# Nanobody mutations against a Myroides DUF2007 protein

The target, a DUF2007 domain-containing protein from Myroides: MSHKKLFAGSEIMVLAVRNLLEENNIPYIIRDDIESAIRVGYGTLDKAVHVLVEEENLDRAKALLEENDLRE

The starting binder, a 122-residue nanobody: EVQLVESGGGLVQPGGSLTLSCAASGFTFSNYHMAWYRQAPGKKRELVAGILTNGRTVYMDSVKGRFTISRDNAKNSVYLQMNSLRAEDTAVYYCAALFDTGRYYGGRINYWGQGTLVTVSS

Structure prediction before any mutation:
Amino acid sequence: MSHKKLFAGSEIMVLAVRNLLEENNIPYIIRDDIESAIRVGYGTLDKAVHVLVEEENLDRAKALLEENDLRE
Amino acid sequence: EVQLVESGGGLVQPGGSLTLSCAASGFTFSNYHMAWYRQAPGKKRELVAGILTNGRTVYMDSVKGRFTISRDNAKNSVYLQMNSLRAEDTAVYYCAALFDTGRYYGGRINYWGQGTLVTVSS
Repeated sequence: MSHKKLFAGSEIMVLAVRNLLEENNIPYIIRDDIESAIRVGYGTLDKAVHVLVEEENLDRAKALLEENDLRE
Repeated sequence: EVQLVESGGGLVQPGGSLTLSCAASGFTFSNYHMAWYRQAPGKKRELVAGILTNGRTVYMDSVKGRFTISRDNAKNSVYLQMNSLRAEDTAVYYCAALFDTGRYYGGRINYWGQGTLVTVSS
């Protein structure tokens, strides 16, 4: 099972994406790149919050974001 | 010059209601996503609710169905109606503004208010 990046952005925009995916029963994972960078010990490279979905749901999720004017 | 001024905080019993208001000035309000954050003692500040420039609303899970965010662009104001309040809602609540670029990476809020204290206690 492979997760692909769907969206990265501010906390507010990520919450909008999360709410939309939940309404449509699409599972997702959140990656906070600040915490990810801290865990690997390289410092902060990107402060965006990332939303990932399973590969099989990626096209459907992208279409849903487009229909709702949610973009990076 | 930029100001975000919160009001409406106070002491309320569990199950009670409060309405928070935030009056904005010094920027073009309609170009900004607006949000309420809160910070309880000893905890990280967290996003509670947001309202986008196009009117879409977003909520953290623990407040869905209890809190309602709204905005009035004519009055440069954003509101948070808080119903069915619980002890865990006790926090300082901050009004926040984020410029709508459509492509902004990272979550850096452009402007913050000074905060209004909400205490939910019997």

The site centres on a target helix. Binder A35, L47 and L98 meet its I12, binder H33 and L52 cover its M13, and binder V58 rests against its L15 and A16. Around this hydrophobic patch, binder Y37, R56 and Y59 hydrogen-bond to target E11, N68 and N19, respectively. Target E22 forms a salt bridge with binder K64 but also lies near the negatively charged binder D61.

All structures and binding outcomes here are computed, not measured. Numbering is sequential along each chain, with no antibody scheme.

## Y104F and I109V

Quick sanity check on Y104F with I109V: gain, loss, or wash?

Prediction: A wash.

In binder loop CDR3, position 104 has no stable contact with either ring, and shortening 109 removes a faint touch on target I12. Binder L52 gains contact with that isoleucine as A35 loses it, and binder Y37 loses its hydrogen bond.

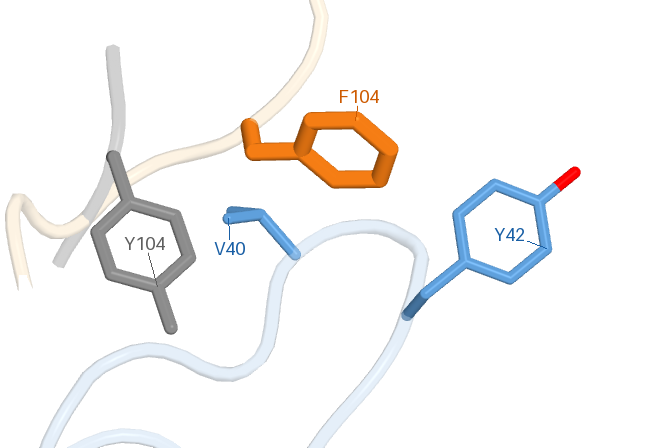
Y104F is shown with target V40 and Y42, with the old side chain gray, the new one orange and target residues blue. Only one of the repeated predictions is pictured each time, with dashes for its possible hydrogen bonds; some don't hold up in repeat predictions, and the text doesn't count them.

## G102V

What effect does G102V have on affinity for the target?

Prediction: No discernible effect.

This CDR3 glycine grazes target R71 and E72, while valine grazes only E72. Binder L47 loses target L15 and binder Y59 loses its hydrogen bond, but binder D61 no longer sits near target E22, which may compensate.

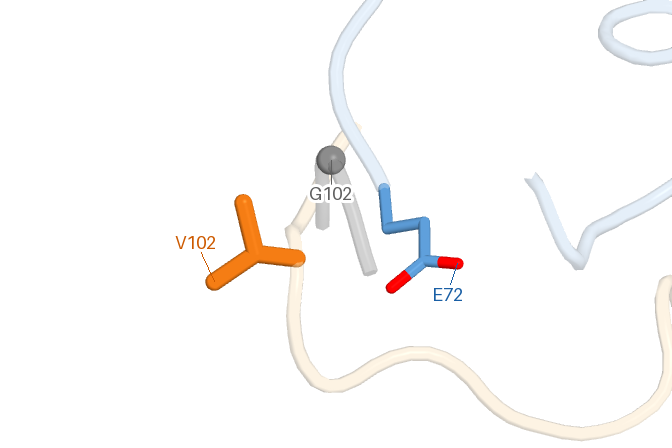
G102V is shown with target E72.

## R103N

Is binding enhanced by R103N?

Prediction: No, it is essentially unaltered.

The CDR3 arginine only brushes target E72, and asparagine makes no lasting contact. The positive charge seems to contribute little.

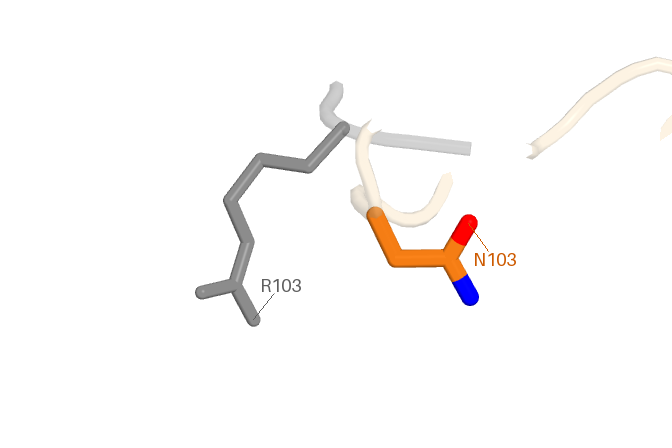
R103N is shown with no target residue near enough to draw.

## V58W

Is V58W a gain, a loss, or a wash?

Prediction: A large loss.

In CDR2, valine fits against target L15 and A16. With tryptophan, the binder cannot be placed reliably. The large ring probably lacks room against the helix.

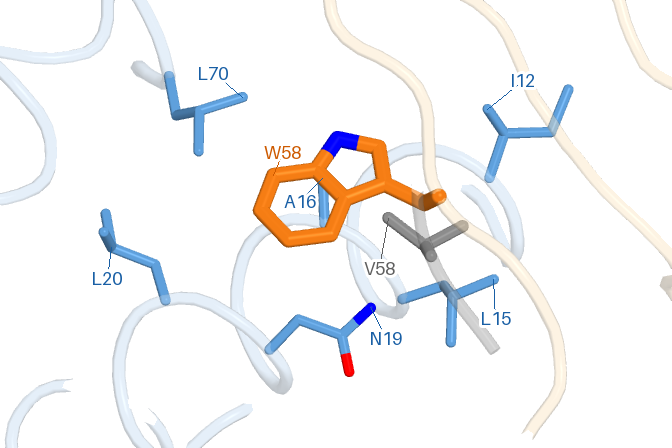
V58W is shown with target I12, L15, A16 and N19.

## R56P

How does R56P affect affinity?

Prediction: Affinity decreases sharply.

The CDR2 arginine both lies against target N68 and hydrogen-bonds to it. The proline candidate has no dependable bound arrangement. Proline cannot donate a hydrogen bond and restricts the backbone, and either property could be responsible.

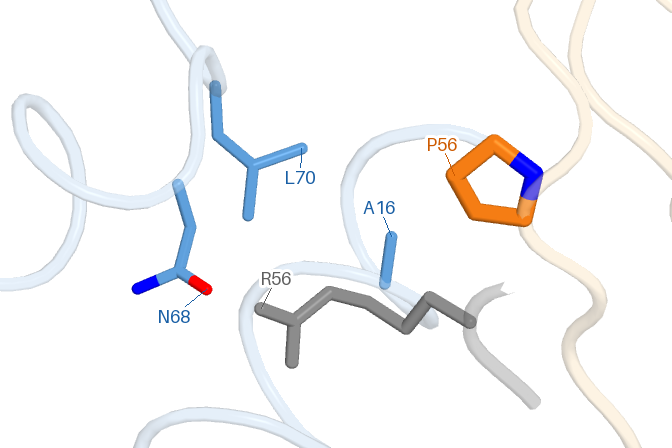
R56P is shown with target A16, N68 and L70.

## G102D

Does G102D enhance binding to the target?

Prediction: Yes, binding is enhanced.

Glycine's faint contacts with target R71 and E72 disappear, and aspartate finds no regular partner. The changes elsewhere match those of the neutral G102V, so the contacts do not explain the gain. G102D is carried forward in the best design so far.

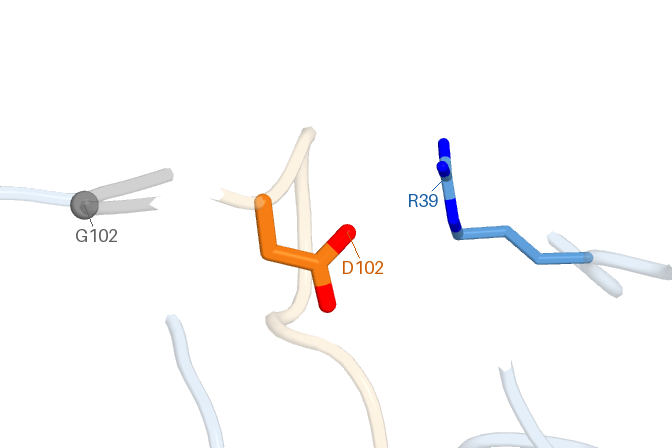
G102D is shown with target R39.

## G107A and R108K

G107A with R108K: gain, loss, or wash?

Prediction: A loss.

In CDR3, alanine trades glycine's light touches on target S10 and D46 for packing against target L45. Arginine rests against target D46, whereas lysine only skims that area, and the binder shifts. Either the looser contact or the loss of glycine's flexibility may be the cost.

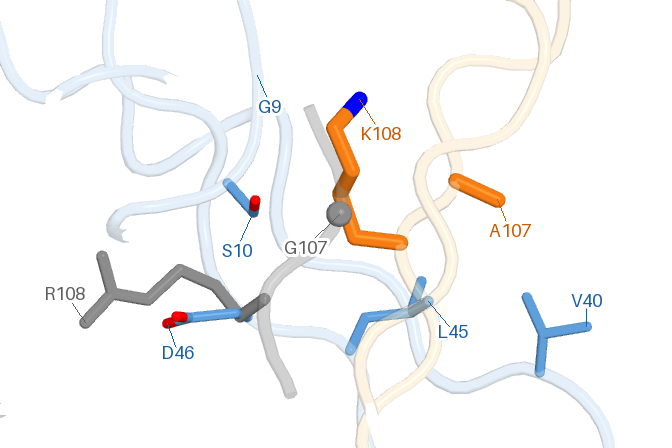
G107A and R108K are shown with target S10, L45 and D46.

## G106S and I109N

What do G106S and I109N together do to affinity?

Prediction: Affinity increases.

CDR3 position 106 moves its light contacts from target G9 and S10 to T44, L45 and D46, while binder position 109 stops brushing target I12. The binder resettles: its H33 and L52 take up target I12 as its A35 lets go, and its L47 regains target L15. A better fit on the helix may explain the gain, though neither mutation is tested alone. Both are carried forward.

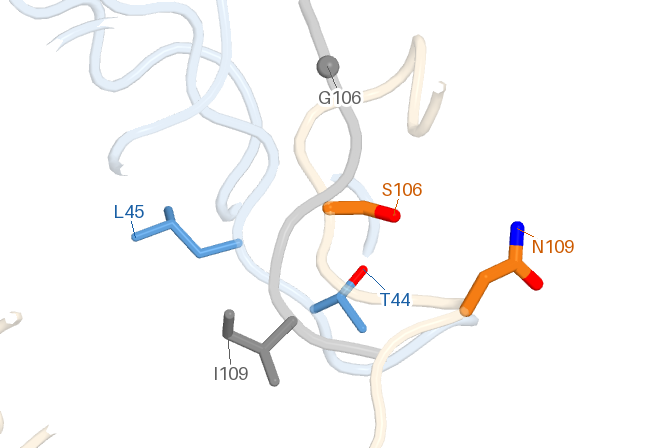
G106S and I109N are shown with target T44 and L45.

## T53S and Y105G

Is binding enhanced by T53S with Y105G?

Prediction: No, it is diminished.

CDR2 position 53 has no consistent contact before or after. In CDR3, the tyrosine lies against target G9, K47 and A48, and glycine gives all of that up. Losing the ring is the likelier cause, although the pair does not isolate it.

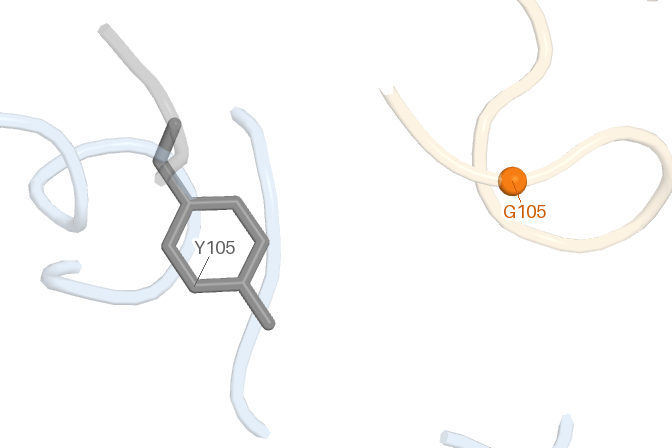
Y105G is shown with no target residue within drawing range.

## Y59I and Y104W

Quick check on Y59I with Y104W: gain, loss, or wash?

Prediction: A large loss.

In the best design so far, CDR2 Y59 again has its backbone hydrogen bond to target N19, which isoleucine loses. CDR3 position 104 still has no stable partner. Binder L47 leaves target L15, and binder D61 and K64 leave target E22, breaking the salt bridge. The branched isoleucine may disturb the local backbone, but tryptophan could also contribute.

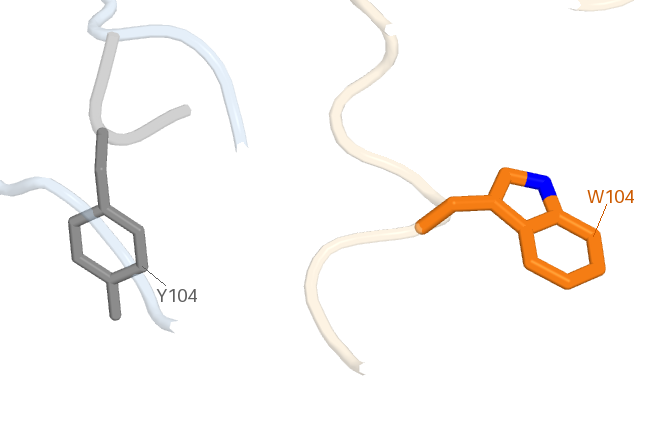
Y104W is shown with no target residue close enough to include.

## L52F and V58Y

How does affinity respond to L52F with V58Y?

Prediction: Affinity decreases greatly.

Both CDR2 positions keep their partners, with phenylalanine adding target A16 and tyrosine adding target N19. Yet the binder shifts, its H33 losing target M13 and its R56 losing target L70. A new salt bridge from binder K44 to target E35 does not rescue it. The rings plausibly wedge the surfaces out of alignment.

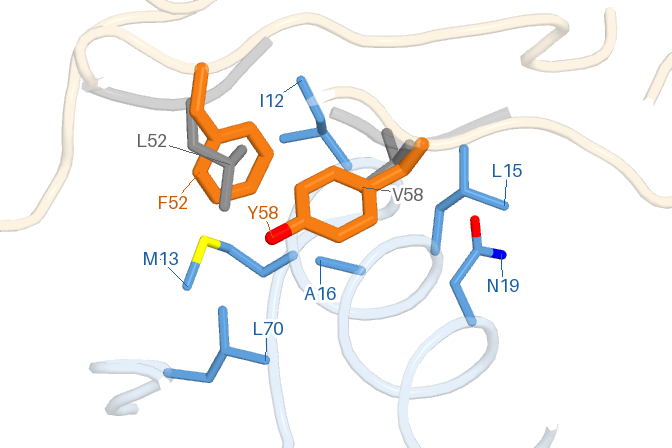
L52F and V58Y are shown with target I12, M13, L15, A16 and N19.

## L52W and Y104P

Does L52W with Y104P enhance binding?

Prediction: No, it is greatly diminished.

Binder L52 covers target I12 and M13, while binder Y104 has no persistent contact. The candidate yields no trustworthy complex. Tryptophan may crowd the helix, proline may distort CDR3, or both may matter.

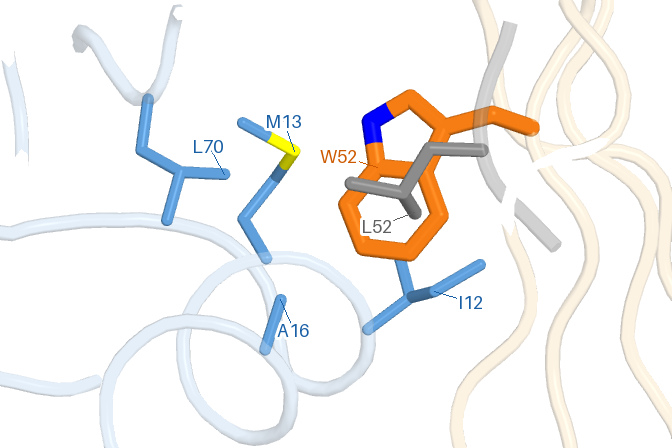
L52W is shown with target I12, M13, A16 and L70.

## T57P and D102S

Do T57P and D102S make a gain, a loss, or a wash?

Prediction: A gain.

CDR2 position 57 grazes target N19 both before and after. In CDR3, serine settles against target R71 where aspartate has no steady partner, and binder T101 gains a hydrogen bond to target D46. Serine may let its loop sit closer, and proline may stiffen CDR2, but their effects cannot be separated. Both join the best design so far.

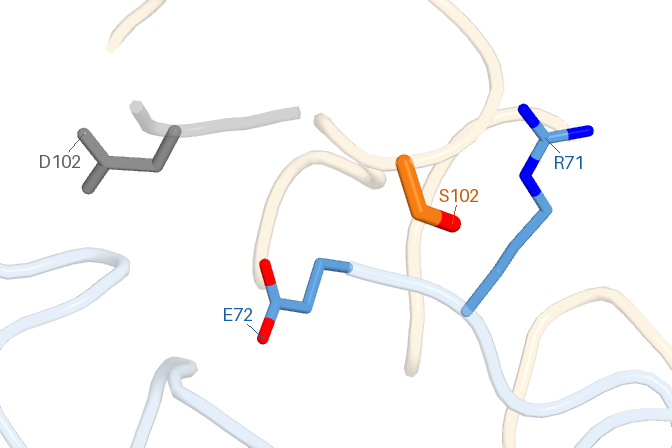
D102S is shown with target R71 and E72.

## L52S

What is the effect of L52S on affinity?

Prediction: Affinity falls steeply.

Leucine gives target I12 and M13 a hydrophobic partner in CDR2. With serine, no convincing bound position emerges. It is probably too small and polar to cover this patch.

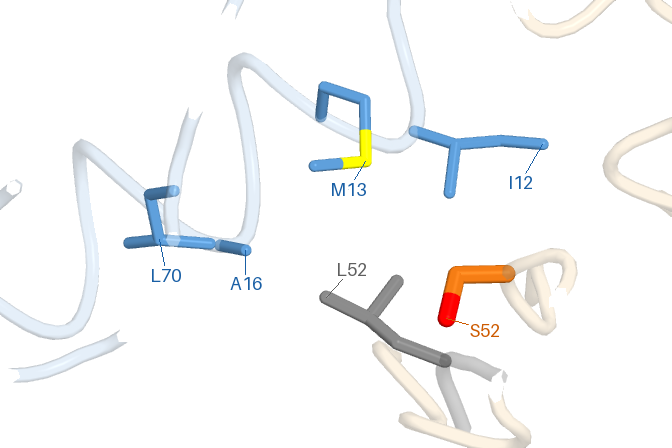
L52S is shown with target I12, M13, A16 and L70.

## A35L and Y59Q

Is binding enhanced by A35L with Y59Q?

Prediction: No, it is strongly diminished.

In CDR1, alanine only brushes target I12, whereas leucine presses against target I12 and L45. In CDR2, glutamine keeps the backbone hydrogen bond to target N19. Binder M60 gains target L15, but binder L47 and L98 lose target I12, and binder T101 loses its hydrogen bond. The new leucine may displace its neighbours, though removing tyrosine could matter too.

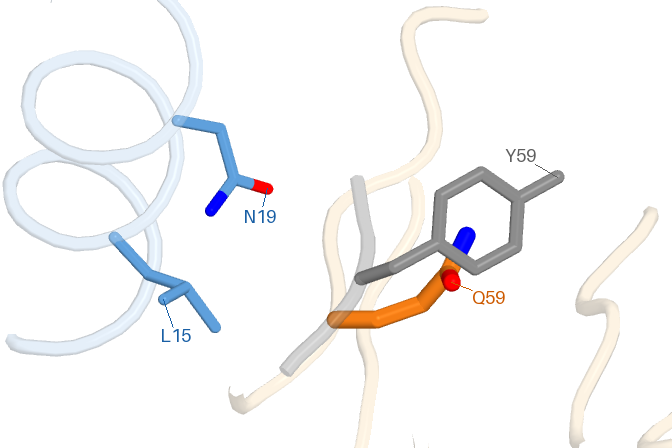
Y59Q is shown with target L15 and N19.

## V58A

Quick sanity check on V58A: gain, loss, or wash?

Prediction: A wash.

Alanine retains valine's contacts with target L15 and A16. Binder M60 and L52 also reach those residues, respectively, perhaps making up for the smaller side chain. The best design so far keeps valine.

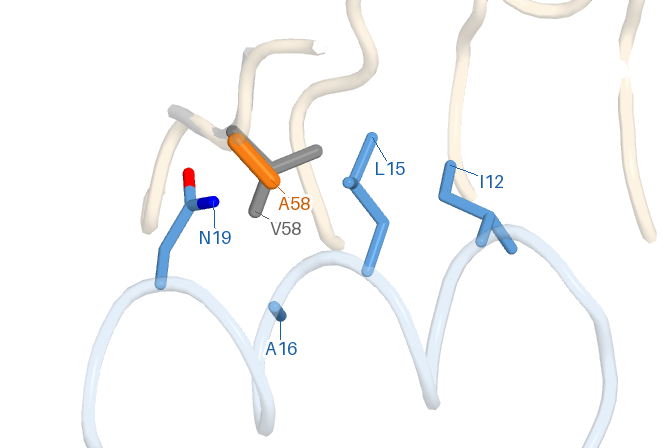
V58A is shown with target I12, L15, A16 and N19.

## V58L

How does V58L change affinity for the target?

Prediction: Affinity decreases.

Leucine keeps target L15 and A16 and adds I12. However, binder N54 loses its hydrogen bond to the backbone of target D69, and binder T101 loses its bond to target D46. Extra bulk probably disturbs the fit, consistent with alanine being tolerated and both aromatic candidates faring far worse.

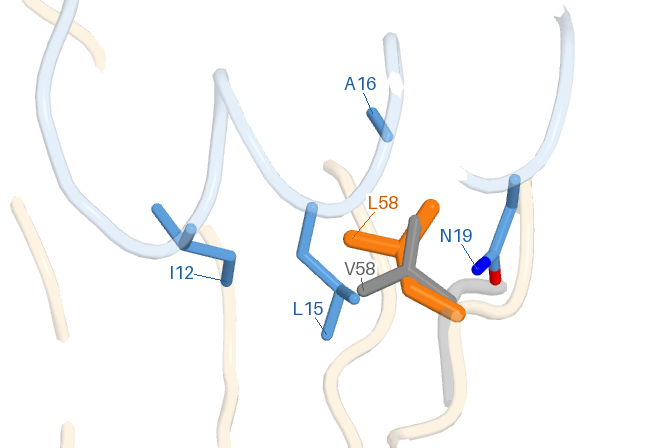
V58L is shown with target I12, L15, A16 and N19.

## The resulting design

The best design overall comes from the T57P and D102S candidate: EVQLVESGGGLVQPGGSLTLSCAASGFTFSNYHMAWYRQAPGKKRELVAGILTNGRPVYMDSVKGRFTISRDNAKNSVYLQMNSLRAEDTAVYYCAALFDTSRYYSGRNNYWGQGTLVTVSS

Relative to the start, it carries T57P, G102S, G106S and I109N. It is predicted to bind far better, and its interface is modelled with confidence.

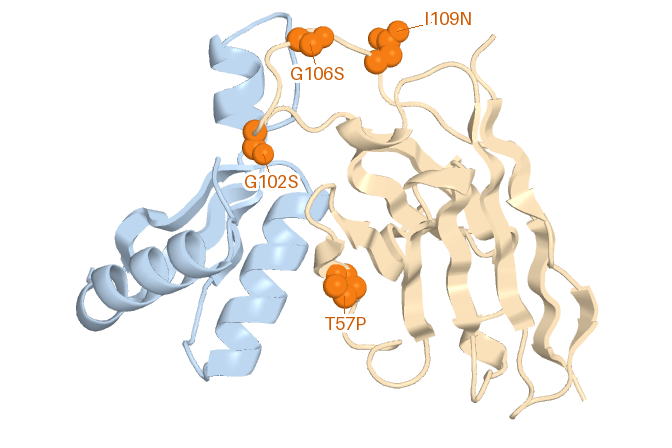
The final complex is shown with the target pale blue, the binder pale orange and side chains that differ from the start as orange spheres.

## What this target wants from a binder

The predictions favor a close hydrophobic fit over target I12, M13, L15 and A16, supplied by binder H33, L47, L52, V58 and L98. Leucine does best among the residues tried at binder position 52, and position 58 suits a small nonpolar side chain, either valine or alanine.

Around that core, the favored design has hydrogen bonds from binder Y37, N54, R56, Y59 and T101 to target E11, D69, N68, N19 and D46, respectively. It retains Y105 and R108 in CDR3 and combines P57 with small polar residues at 102, 106 and 109, although these arrive in pairs and their individual value is uncertain. Binder positions 103 and 104 appear to tolerate asparagine and phenylalanine, respectively.

The predictions argue against larger side chains at binder position 58, serine at 52 and proline at 56. Paired mutations also cast doubt on aromatic rings at 52, leucine at 35 and replacing Y59. Added contact with the helix is not expected to help when it costs the surrounding packing and hydrogen bonds.